Side-chain swaps in a minibinder against a Streptacidiphilus SUKH-4 immunity protein

Target, the SUKH-4 immunity protein (possibly one domain of it): MPATTAGRSTDRRNITMSQPLPTPRVDRATMADVFGEDDLDTVAEEAAEQISHAPTRVFLTTVGLPDQEDTQGWFHRVEDLTEEVEDKGWPGLGEKYPEVADDFHFDEWVTLGEIPYDSINVDASTGVVYATSDDGGEPYLLNTSLEVFAYLICVTEAERPFYEGPEEDFEEPGYEEQVEARLERLYGMPYEQVGPTAADRLRATIERTDPVALARPDSIWHQVVRHITGGLH

Starting binder, 83 residues: MSEEERYIEEEEEYLEFLERKIKSLIKRLEDLIDEYFNGGGGDLTEEEFIKEAKRLLYFIKKFIDVYERVYLELEYLKRRMAR

Predicted complex (target, then binder):
């Protein structure tokens, strides 16, 4: 096991800077910067007591989730997260999917919204995020945690100028620098170091933070990556 | 089976998935239209109807764009292999 042998202690202590970044946290300020404060909803503290997975409970009460319906983004949140937590559970899903009913805690599922038009649910006891398809496919693991799911929708929206924005916007003074600074905050490095295109950067980010999200060819995250591959910026 | 043949098979399965998704979204749009105009007016306002219809059309277009790109790539590869 190699140890740093650089002559000064501060150089050796910077080993952690060369390691892969930990799973990035998204805080309230980051979500508000990307999505707008008015589009975030949180769970009331009293209702959140039903969420036994502490990281999920803390995230939903202090950060919340965006709604991208009005901006035609990918994630369309339920109208009221507190209500969904109070009505936690899907008692009929086990009968609908009998072959896999023992693989899921449907009684713990809180519906968060959809990435159109697949429903996005979090298991309140584990924090794992699952998707169900409106075309009858079986439920599947989408993301290993709510924080990773939230991070990935942030990245996808922050990349949006590169895959959907008109090129004319980049001619506005200061616009490109704003987009680049936002992505740099989300990535922890200049966006060009992550990959050459928005699609490449999102794929690389998913592989680094939550590779199971790309395990199925029909995963929502595969759909998003393939769609934005058409963006040439 | 060659690597190229395996790639083609996987992408053909993906086209079948995209077709099902596109058909599902079109069905939802048809149901939305029926609900608004024929369902007695329910709870949908004109503004809510227009927003949801635009949302559905936006995603239908997204999936059609991907379908077209994959389809054209596969047709190119199949022509190369037929030589």
């Amino acid at each position: 096991m190699p140890a740093t042998t650089a002559g000064r202690s501060t150089d050796r202590r910077n080993i952690t800077m060369s390691q892969p970044l930990p799973t990035p946290r998204v805080d309230r300020a980051t979500m508000a910067d990307v999505f707008g404060e008015d589009d975030l909803d949180t769970v009331a503290e009293e209702a959140a007591e039903q969420i036994s997975h502490a990281p999920t409970r803390v995230f939903l009460t202090t950060v919340g989730l965006p709604d991208q319906e009005d901006t035609q983004g990918w994630f369309h949140r339920v109208e009221d997260l507190t209500e969904e937590v109070e009505d936690k559970g899907w008692p009929g899903l086990g009968e609908k999917y009998p072959e896999v009913a023992d693989d899921f805690h449907f009684d713990e599922w809180v519906t968060l919204g959809e990435i159109p038009y697949d429903s996005i649910n979090v298991d309140a006891s584990t924090g794992v995020v699952y998707a169900t398809s409106d075309d009858g496919g079986e439920p599947y693991l989408l993301n290993t945690s709510l924080e990773v799911f939230a991070y990935l929708i942030c990245v996808t929206e922050a990349e949006r100028p590169f895959y959907e924005g008109p090129e004319e916007d980049f001619e506005e003074p200061g616009y490109e620098e704003q987009v680049e600074a936002r992505l740099e905050r989300l990535y922890g490095m200049p966006y060009e170091q992550v990959g050459p295109t928005a699609a490449d950067r999102l794929r690389a980010t998913i592989e680094r933070t939550d590779p199971v999200a790309l395990a199925r060819p029909d995963s929502i995250w595969h759909q998003v990556v393939r769609h934005i591959t058409g963006g040439l910026h | 089976m060659s690597e190229e043949e395996r790639y083609i098979e996987e992408e053909e399965e993906y086209l079948e998935f995209l077709e099902r998704k596109i058909k599902s979204l079109i069905k939802r749009l048809e149901d939305l239209i029926d609900e608004y105009f024929n369902g007695g007016g329910g709870d949908l306002t004109e503004e809510e109807f227009i927003k949801e219809a635009k949302r559905l059309l936006y995603f239908i277009k997204k999936f059609i764009d991907v379908y077209e790109r994959v389809y054209l790539e596969l047709e190119y590869l199949k022509r190369r292999m037929a030589r």

The site combined an aromatic patch (target W74 and Y117, with P116), acidic residues such as E114, D118, D134 and D135, and a helix bearing Q223, R226 and H227. The binder lay across it with two helices. Every structure and outcome here came from computer prediction, and none was confirmed by experiment. Each design was made from, and compared with, the best one so far, called the working design.

1. F59->W gave a better predicted binder and became the working design. On binder helix 2, F59 had rested against target W74 and P116. The tryptophan kept both and also reached target Y117, although binder F63 lost its packing on target Q223. The larger indole ring probably covered the aromatic patch more fully.

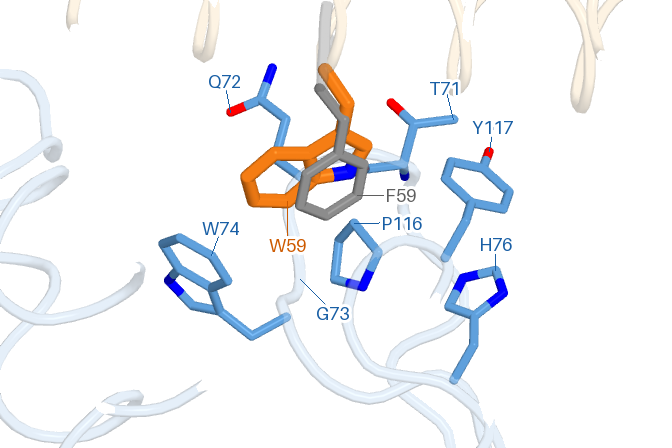
F59->W near target W74, P116 and Y117, with the old side chain gray, the new one orange and target residues blue. Throughout, dashed lines are the polar contacts of just the one model drawn; the description keeps to bonds found in a majority of the models.

2. S24->Y with L56->Y made a poorer predicted binder and was dropped. On helix 1, S24 had only grazed target D134 and D135, whereas Y24 packed against both and hydrogen-bonded to D134. Binder Y56 lay on target Y117 as the leucine had, but binder R28 and E52 lost their packing and hydrogen bond there, respectively. The added bulk may have disturbed the fit around that ring.

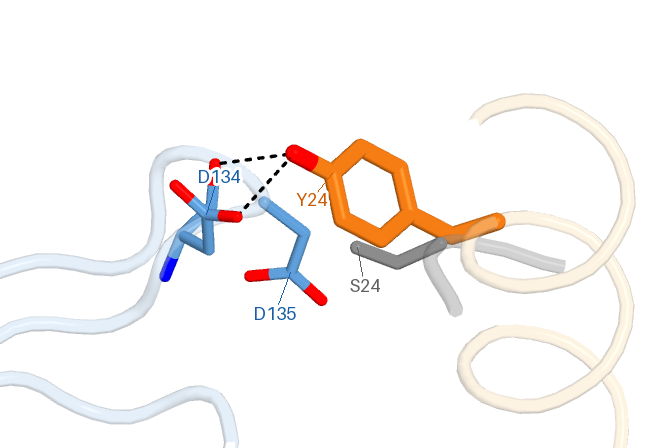
S24->Y beside target D134 and D135.

3. With E11->L, E13->R, L56->I and W59->F, the design was expected to be a far weaker binder and was discarded. The swaps removed the acid that paired with target R226, altered a side chain resting on target Y117 and undid the helpful tryptophan. Binder E13 had had no steady partner. The new binder could not be placed reliably on the target, so its contacts offered no explanation.

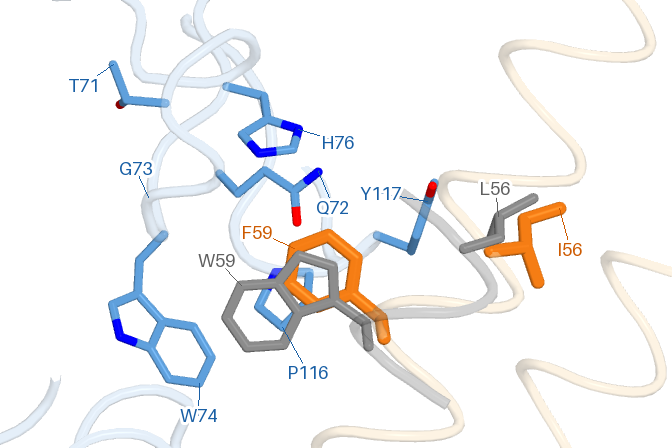
W59->F and L56->I near target W74, P116 and Y117.

4. E11->D, E13->I, Y14->F and V70->T together produced a better predicted binder, and all were carried forward. Binder D11 kept the salt bridge to target R226 and added a hydrogen bond to target H233. Binder F14 lay against R226 as the tyrosine had, and I13 brushed target P217. On helix 2, where valine had only skimmed R226, T70 hydrogen-bonded to the backbone of target G231. Binder Y7 and E10 also engaged H233. A closer hold on the target's C-terminal tail was a plausible cause, though no swap was tested alone.

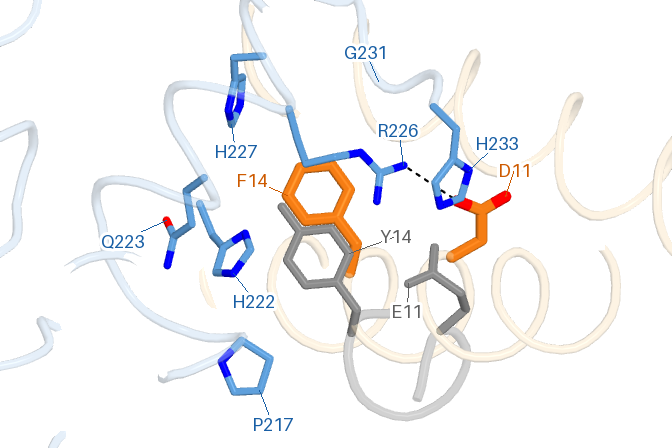
Y14->F and E11->D near target Q223, R226 and H233.

5. Y7->M and E10->D left predicted binding about the same, and neither was kept. Binder M7 took over the tyrosine's packing against target H233, while the shorter D10 lost the hydrogen bond to that histidine. That bond therefore seemed dispensable here.

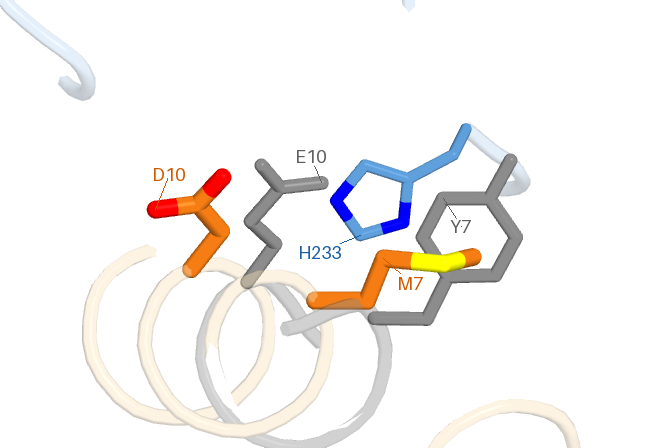
E10->D and Y7->M beside target H233.

6. Y7->M alone gave a comparable predicted binder, so the working design stood. Either side chain lay against target H233, suggesting that this contact needed neither an aromatic ring nor a hydroxyl.

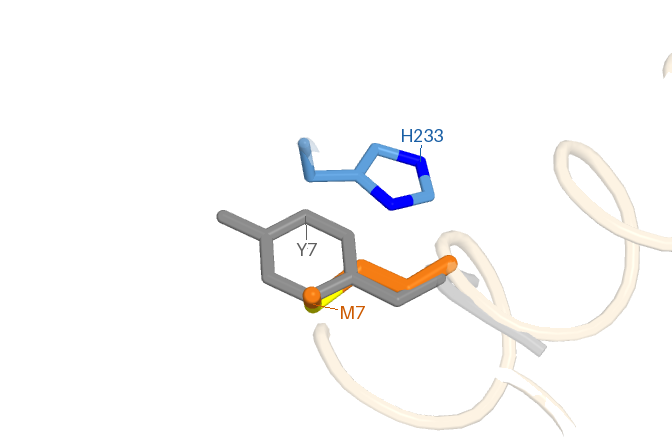
Y7->M beside target H233.

7. The design carrying F17->G and R69->N was expected to be a stronger binder and became the working design. Binder N69 kept the arginine's packing on target G230 and added a hydrogen bond to its backbone. On helix 1, F17 had hardly met target D218, and glycine also made only glancing contact. However, binder I13 now packed on D218, binder R20 formed a salt bridge with it, and binder E10 reached target P217. Removing the ring may have let these neighbours settle onto the loop, but the swaps' effects were not separated.

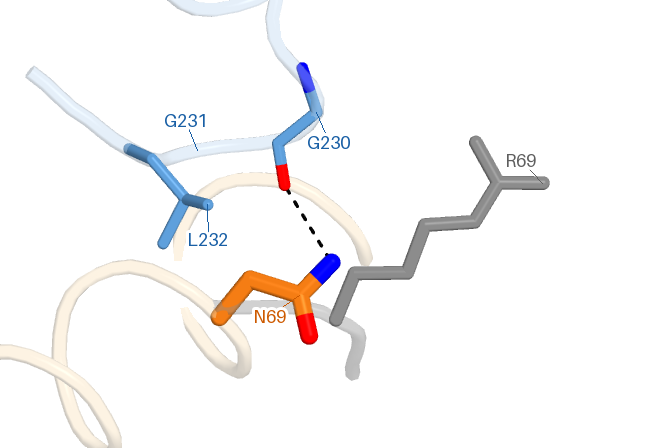
R69->N near target G230, G231 and L232.

8. L56->M plus E73->D yielded a poorer predicted binder and was set aside. Binder M56 still lay on target Y117 but lacked the hydrogen bond that the backbone of L56 had made to it. Binder D73 stayed against target L232 but lost the glutamate's hydrogen bonds to the backbone and side chain of target H233, perhaps because aspartate is a carbon shorter. Either loss could have mattered.

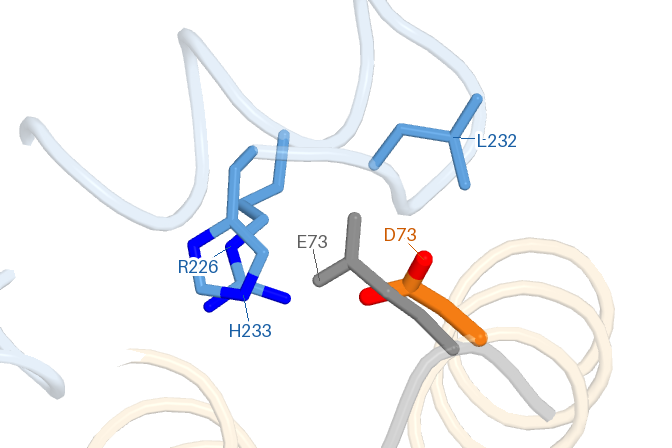
E73->D near target R226, L232 and H233.

9. After E46->R, the design was expected to be neither a stronger nor a weaker binder, and the swap was not kept. This helix 2 position had no lasting contact with the target with either charge.

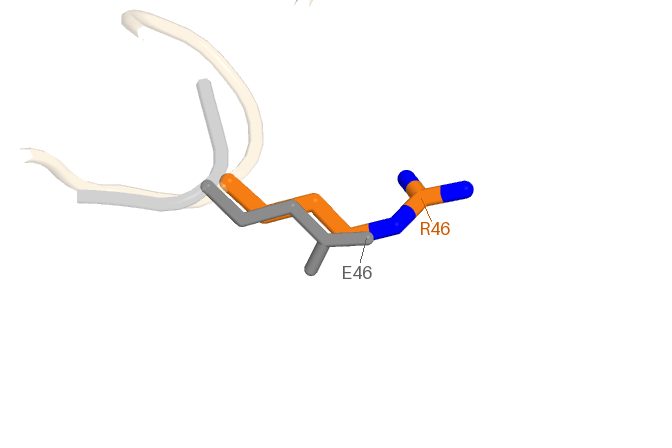
E46->R, with no target residue close enough to draw.

10. E4->L made essentially no difference to predicted binding and was left out. Near the start of helix 1, neither the acid nor the leucine engaged the target consistently.

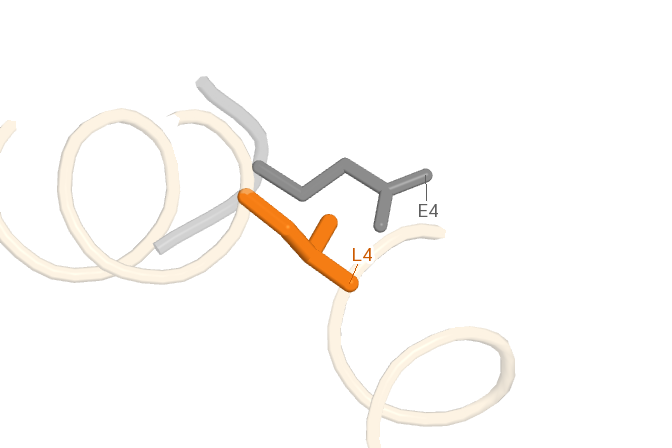
E4->L, with no target residue in drawing range.

11. A far poorer predicted binder came from D11->A, I13->T, Y58->K and F63->A, and none was retained. Binder A11 lost the salt bridge to target R226 and the hydrogen bond to H233, while T13 kept target P217 but let go of D218. Binder K58 still packed on target Q72 and added a hydrogen bond to it. Binder A63 gave up the phenylalanine's light contact with target P116 and Q223. Hydrogen bonds from binder E52 and L56 to target Y117 also vanished, so the cost probably reflected losses along both helices.

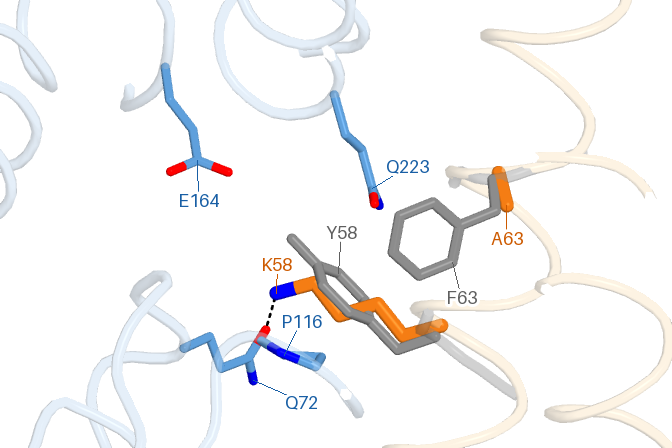
Y58->K and F63->A near target Q72, P116, E164 and Q223.

12. R83->Q gave about as good a predicted binder as the working design, which stayed in place. The binder's last residue found no steady target partner before or after.

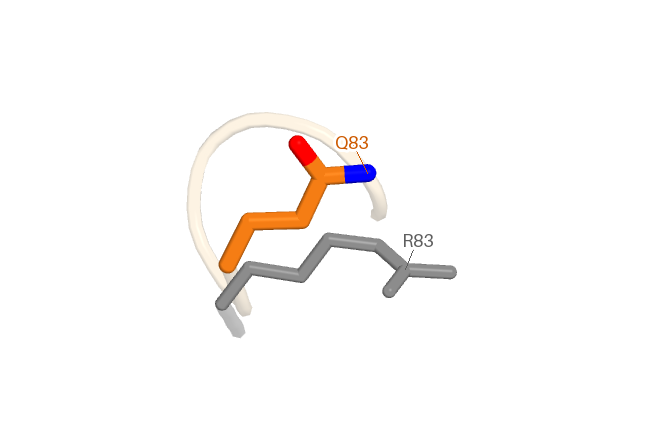
R83->Q, with no target residue near enough to show.

13. With D11->L, I13->E, F14->E and R20->K, a weaker binder was expected, and the design was dropped. Binder L11 lost the polar links to target R226 and H233. Binder E13 no longer packed on target D218, and K20 lacked the arginine's salt bridge to it. Binder E14 formed its own salt bridge with R226 but gave up the ring's packing there and on target Q223. The new charge pair apparently could not offset these losses.

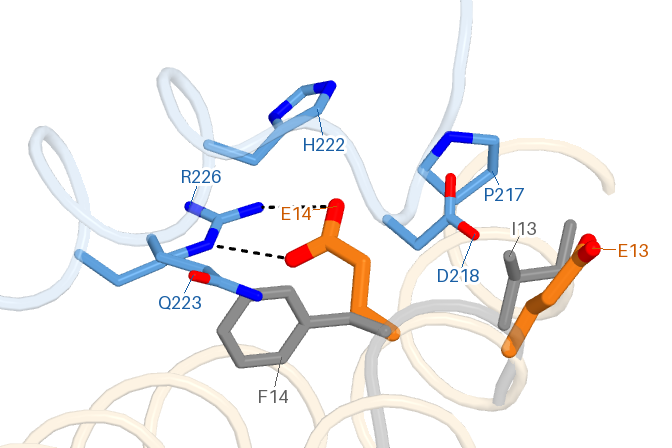
F14->E and I13->E near target P217, D218, Q223 and R226.

14. S2->T left the expected binding strength much as it was and was not adopted. Both small polar residues sat in the binder's N-terminal loop without a stable target contact.

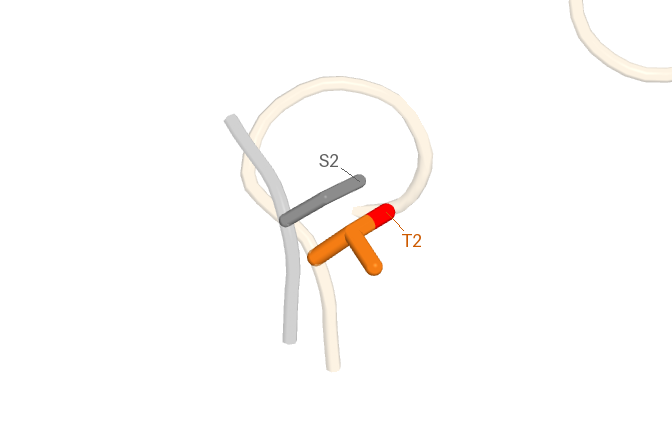
S2->T, with no target residue close enough to appear.

15. D11->V, I13->Y, L25->P and E73->Y resulted in a poorer predicted binder and were not carried forward. Binder Y13 gained a hydrogen bond to target D218, but V11 lost the bonds to target R226 and H233. Binder Y73 merely packed against H233, where glutamate had hydrogen-bonded. Binder P25 still touched target Y117, although proline lacks a backbone NH and may have strained helix 1.

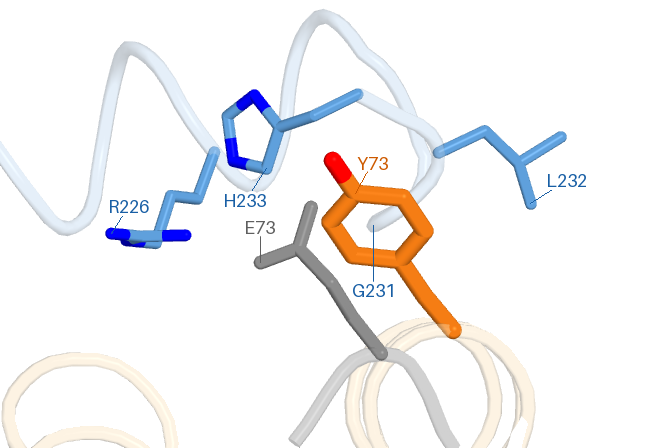
E73->Y near target R226, G231, L232 and H233.

16. Y7->F with E10->K was expected to give a weaker binder, so the working design stood. Binder F7 still lay on target H233, while K10 kept its contact with target P217 but lost the hydrogen bond to H233. Design 5 had lost that bond without penalty, so placing a positive charge near target R226 was perhaps the greater problem, though neither swap was isolated.

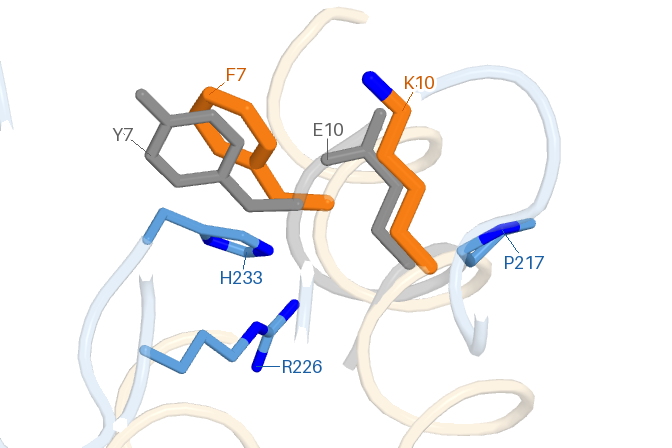
E10->K and Y7->F near target P217, R226 and H233.

Design 7 was the best overall, a far better predicted binder than the start, with a confidently modelled interface. It carried E11->D, E13->I, Y14->F, F17->G, F59->W, R69->N and V70->T.

Final binder: MSEEERYIEEDEIFLEGLERKIKSLIKRLEDLIDEYFNGGGGDLTEEEFIKEAKRLLYWIKKFIDVYENTYLELEYLKRRMAR

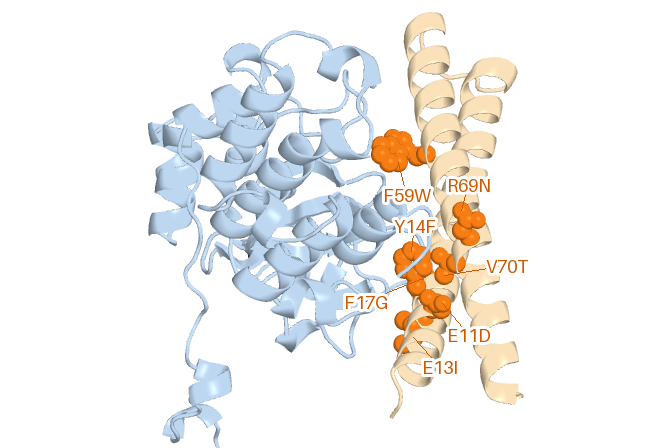
The whole final complex, with the target pale blue, the binder pale orange and side chains that differ from the start as orange spheres.

At the target's aromatic patch, the predictions favored tryptophan at binder position 59, the only gain traced to a single swap. Binder L25, R28, E52, R55 and L56 surrounded target Y117, while the basic R20, K21, R28 and R55 paired with target acids. Toward target R226 and the tail from G230 to H233, the favored binder had acids at 11 and 73, packing side chains at 7, 14 and 66, and small hydrogen-bonding residues at 69 and 70. Beside target P217 and D218, it had isoleucine at 13 and glycine at 17.

The predictions argued against removing the acid at binder position 11, replacing L56 or E73, or putting lysine at 10, although each of these came with other swaps. The swaps tried away from the interface, at binder positions 2, 4, 46 and 83, made little difference.